The target is a DinB family protein from Flavobacteriaceae. The site was a mostly helical surface, with a short stretch of loop, that mixed charged and nonpolar side chains.

Target sequence: MKYVLIIALTLFSLTAVNSQNIISEEEGFTPQVGVLVSMLNDLSNRLERTVKDLDVDAIDYLLDEDANTIGTLIMHLAATEKIYQVYTFEKREFNAEEEKEWGTAMSMGRDAQKKFKGKEVREYLEAFKAVRAKTLQYLKDKDDAWLAQNTMDNNMNHHWAWFHVMEHQSSHLGQILLIKKRIPEK

Starting minibinder, 67 residues: MEEFVKLFAKKQETDDPELLQMYRDFLRENYPAAREELKALGYSEDEIFEVLYYRFIAKLMMANGDI

All structures and binding outcomes here were predicted by computer, and none was measured at the bench. Each variant was made from, and compared with, the best design so far, called the reference. Mutations and positions up to 67 belong to the binder, and higher numbers to the target.

## Variant 1: L38W and G65T

L38 in helix 2 only grazed target A96, as G65 in the C-terminal tail did H164. The variant came out far behind in the prediction and could not be placed reliably on the target. Added bulk or lost glycine flexibility may have mattered, but such faint contacts explained little.

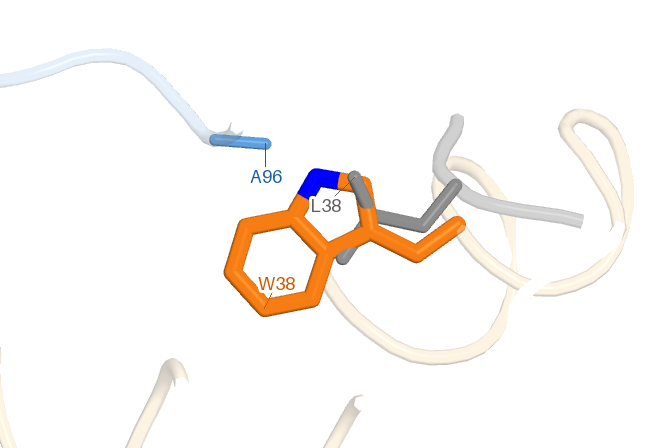
L38W near target A96, with the old side chain gray, the new one orange and the target blue. These views use one predicted model apiece and draw its polar contacts as dashes; the text counts only contacts that most of the models share.

## Variant 2: Y54M

Y54 in helix 3 lay against target E99, G103, T104, M106 and S107, and hydrogen-bonded to T104. Methionine fell far behind, with no dependable bound model. Glycine leaves a shallow hollow on a helix, and a flat ring probably covered the one at G103 better than a flexible chain could.

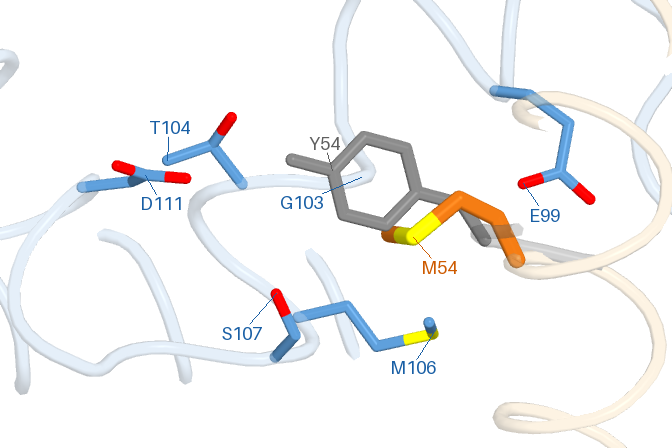
Y54M among target E99, G103, T104, M106 and S107.

## Variant 3: R55K

R55 in helix 3 rested against target E99. Lysine came out ahead in the prediction and was carried forward. It formed salt bridges with E93 and E99 and a hydrogen bond to the F94 backbone. Elsewhere, L38 gained packing with A96 and I67 with H168, while M61 lost M106. Since the charge was unchanged, the shorter side chain probably positioned it better.

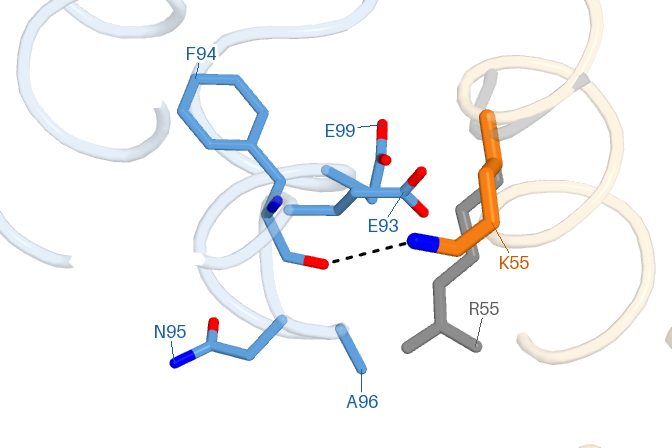
R55K beside target E93, F94 and E99.

## Variant 4: Y54F and A58R

Y54 covered the patch around target G103, and A58, a helical turn along, touched M106. The prediction put this pair ahead, making it the reference. F54 kept most of the patch but lost S107 and the T104 hydrogen bond. R58 lay along I83 and M106 and paired with E93 and E99, while K55 gave up its bonds to F94 and E99. Arginine's greasy stem and charged tip plausibly suited this mixed surface, though neither mutation was tested alone.

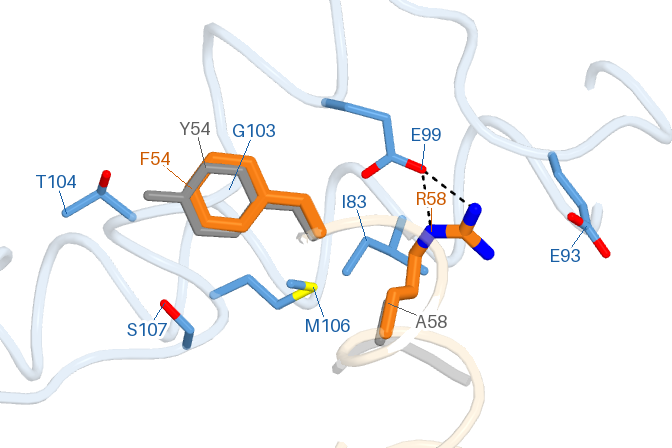
Y54F and A58R with target I83, E93, E99, G103 and M106.

## Variant 5: D46E and M62F

In helix 3, D46 had no lasting target contact, while M62 nestled against I83 and Y84. This variant finished behind the reference. E46 still found no steady partner, and F62 only brushed Y84. A rigid ring may have fitted less well than pliable methionine, although D46E could have contributed.

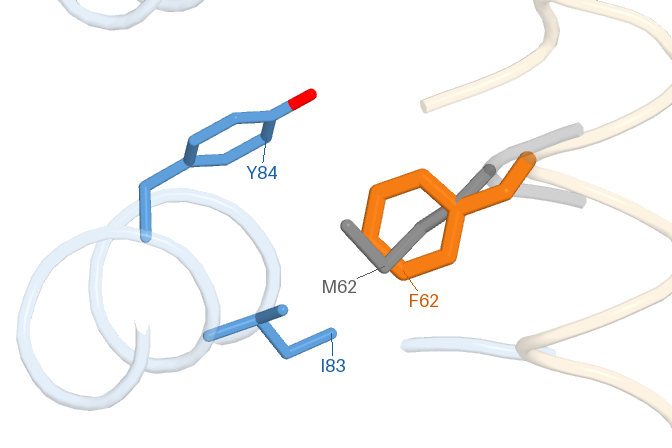
M62F next to target I83 and Y84.

## Variant 6: E13P and F54R

Loop residue E13 leaned on target R110, and F54 covered E99, G103, T104 and M106. The pair landed far behind in the prediction. No convincing complex emerged, perhaps because proline distorted the loop, arginine replaced a well-seated ring, or both.

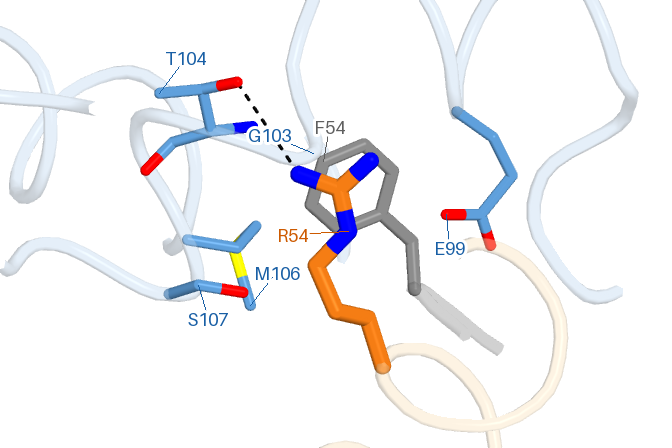
F54R against target E99, G103, T104 and M106.

## Variant 7: Q12A and Y43F

Q12 in helix 1 hydrogen-bonded to target S107 and touched D111. Loop residue Y43 sat on A96 and hydrogen-bonded to E97. The variant came out ahead, and both mutations were kept. A12 made no steady contact, F43 lay against A96 and K100, and K55 lost its E93 salt bridge. Exposed hydrogen bonds compete with water, so packing along K100 may have been worth more, but the contacts did not clearly explain the gain.

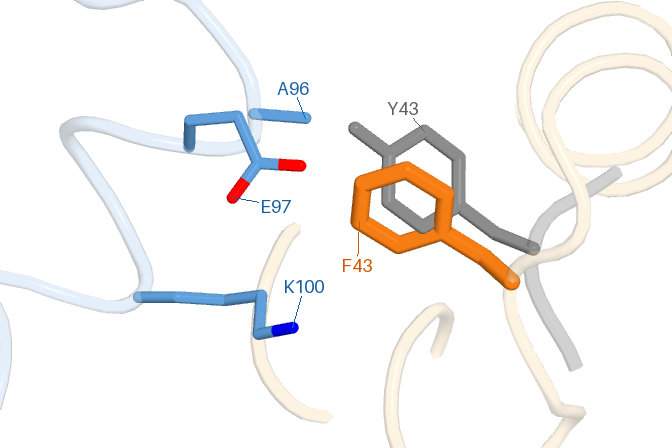
Y43F near target A96, E97 and K100.

## Variant 8: K55Q and K59Q

K55 by now only skimmed target E93 and E99, while K59, also in helix 3, formed a salt bridge with E93. Changing both put the design far behind in the prediction. Q55 rested on E99, and Q59 scarcely reached E93. Losing positive charge opposite these glutamates was the likely cost.

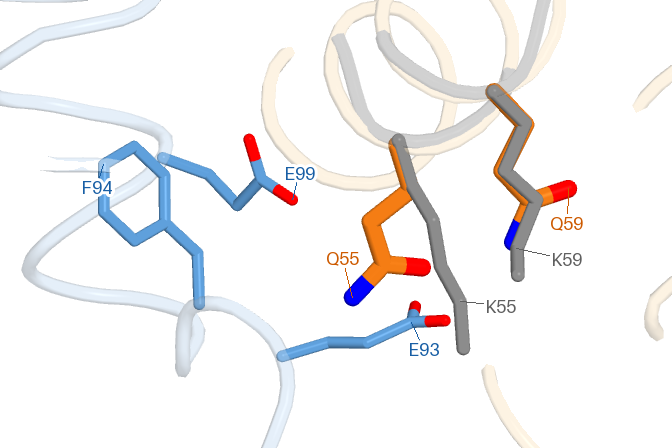
K55Q and K59Q facing target E93, F94 and E99.

## Variant 9: R35K and F54R

R35 in helix 2 had no regular target partner, whereas F54 occupied the G103 patch. The result trailed the reference by a wide margin and gave no trustworthy binding arrangement. With R35K a conservative change, loss of the ring was the stronger suspect.

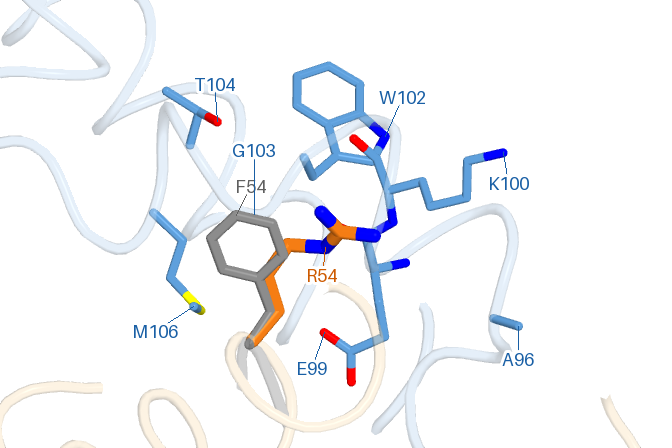
F54R, with the variant overlaid on the earlier design's pose, near target E99, G103, T104 and M106.

## Variant 10: F54R and K59H

F54 lay over target G103 and its neighbours, and K59 paired with E93. This combination came out far behind, and its placement on the target was uncertain. Histidine is mostly neutral, so a weakened charge pair may have compounded the loss of aromatic packing.

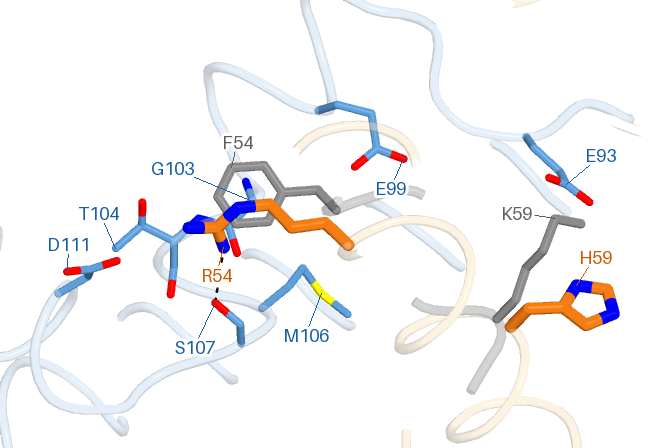
F54R and K59H with target E93, E99, G103 and M106.

## Variant 11: K55R and I67N

K55 lightly touched target E93 and E99. The terminal I67 tucked against T80 and M106, with its backbone hydrogen-bonded to H164. The prediction left this variant far behind. R55 lay on E99, and N67 stayed by T80 and M106 but lost the H164 bond. F54, I57 and R58 all lost their packing with M106, suggesting that a polar terminus unsettled the nonpolar cluster, though K55R may have shared the blame.

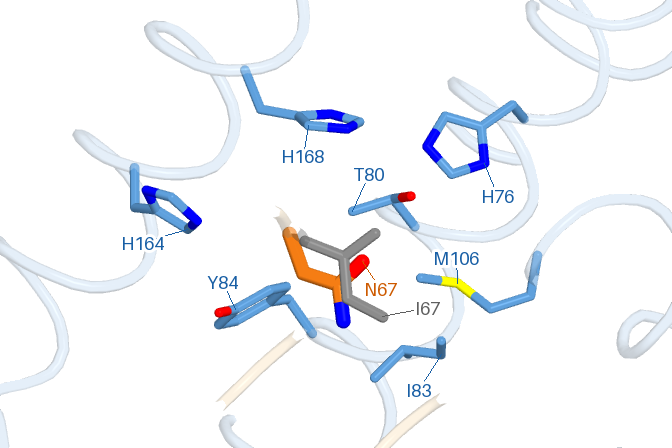
I67N among target T80, M106 and H164.

## Variant 12: K11R and F43Q

K11 in helix 1 formed a salt bridge with target D111, and F43 covered A96 and K100. Together the mutations fell well behind the reference. R11 held no steady contact, and Q43 traded the ring's packing for a hydrogen bond to K100. New contacts from K55 to E93 and M61 to S107 apparently could not make up the large deficit.

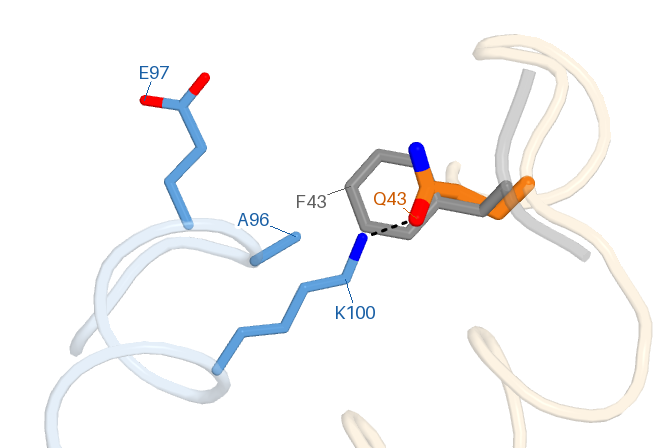
F43Q beside target A96, E97 and K100.

## Variant 13: F54L and K55R

F54 spanned target E99, G103, T104 and M106, while K55 hovered near E93 and E99. The variant ended far behind in the prediction. R55 made a salt bridge with E99, but L54 reached only E99 and G103. Hydrophobicity without the ring's breadth seemed insufficient, although leucine was not tested alone.

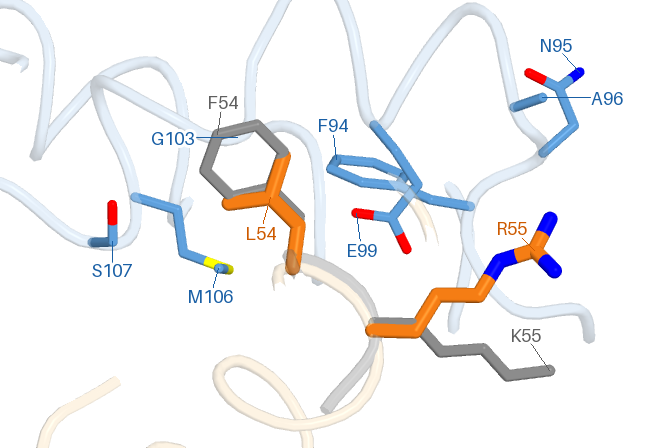
F54L and K55R near target E99, G103 and M106.

## Variant 14: I67Y

I67 sat against target T80 and M106 and bonded to H164 through its backbone. Tyrosine came out far behind. It hydrogen-bonded to Y84 and lay against Y84 and H164 instead, while F54, I57 and R58 again lost M106. The ring was probably too large for isoleucine's niche, disturbing the packing around it.

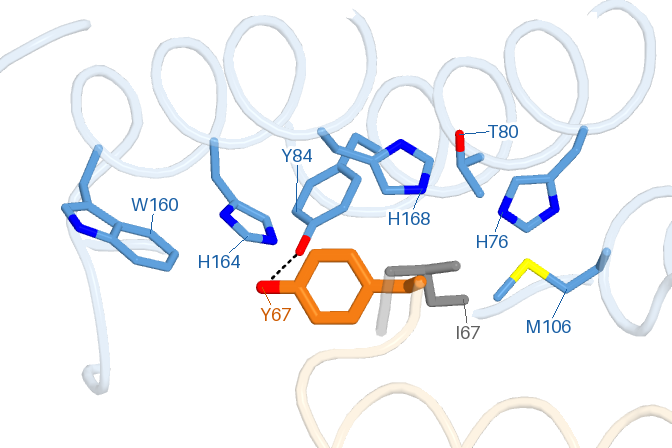
I67Y with target T80, Y84, M106 and H164.

## Variant 15: M62F and D66L

M62 touched target Y84, and D66 in the tail made a backbone hydrogen bond to H168. In the prediction, this pair finished far behind. L66 kept that bond, while F62 contacted M156 in place of Y84. Both variants carrying M62F loosened the Y84 contact and lost ground, hinting at a poor fit, though removing the charge at 66 may also have hurt.

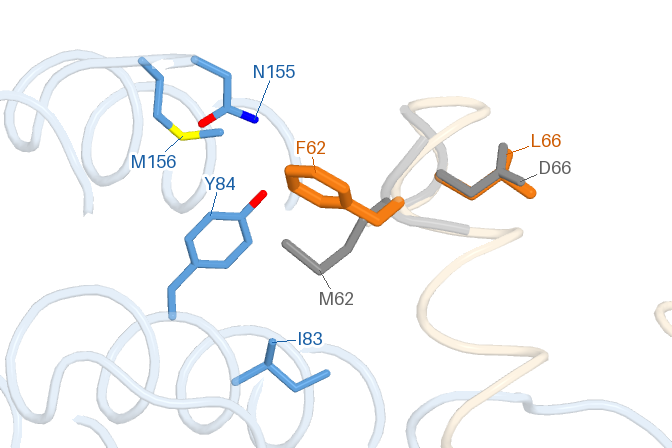
M62F and D66L, with target I83, Y84 and M156.

## What the predictions favored

Variant 7 was the best overall. Carrying Q12A, Y43F, Y54F, R55K and A58R, it came out far ahead of the start, with a confidently modelled interface.

Final sequence: MEEFVKLFAKKAETDDPELLQMYRDFLRENYPAAREELKALGFSEDEIFEVLYFKFIRKLMMANGDI

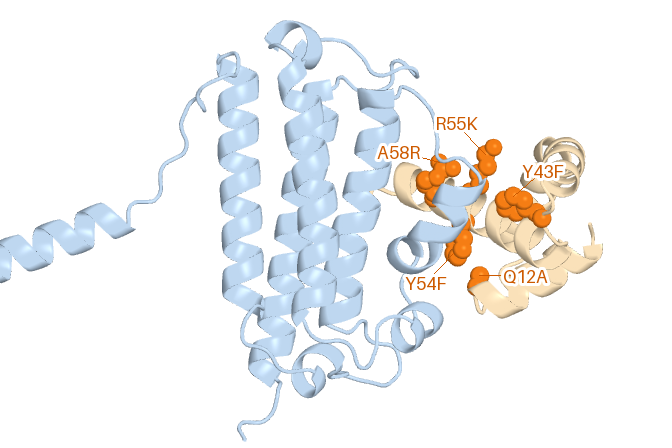
The final complex, with the target pale blue, the binder pale orange and the side chains changed from the start as orange spheres.

The predictions favored a nonpolar cluster around target M106, built from an aromatic ring at binder position 54, I57, the stem of R58, M61 and a compact, branched isoleucine at 67. Beside it, flexible M62 met Y84, and the tail's backbone bonded to H164 and H168. Positive side chains at 58 and 59 suited the acidic patch of E93 and E99, and lysine beat arginine at 55 when tested alone. Around the edge, F43 and V51 covered A96 and K100, while K11, E13 and E47 paired with D111, R110 and K100 respectively.

The clearest things to avoid were methionine at 54 and tyrosine at 67. Paired mutations also argued, less directly, against arginine or leucine at 54, a polar residue at 67, phenylalanine at 62, neutralizing both 55 and 59, and combining arginine at 11 with glutamine at 43.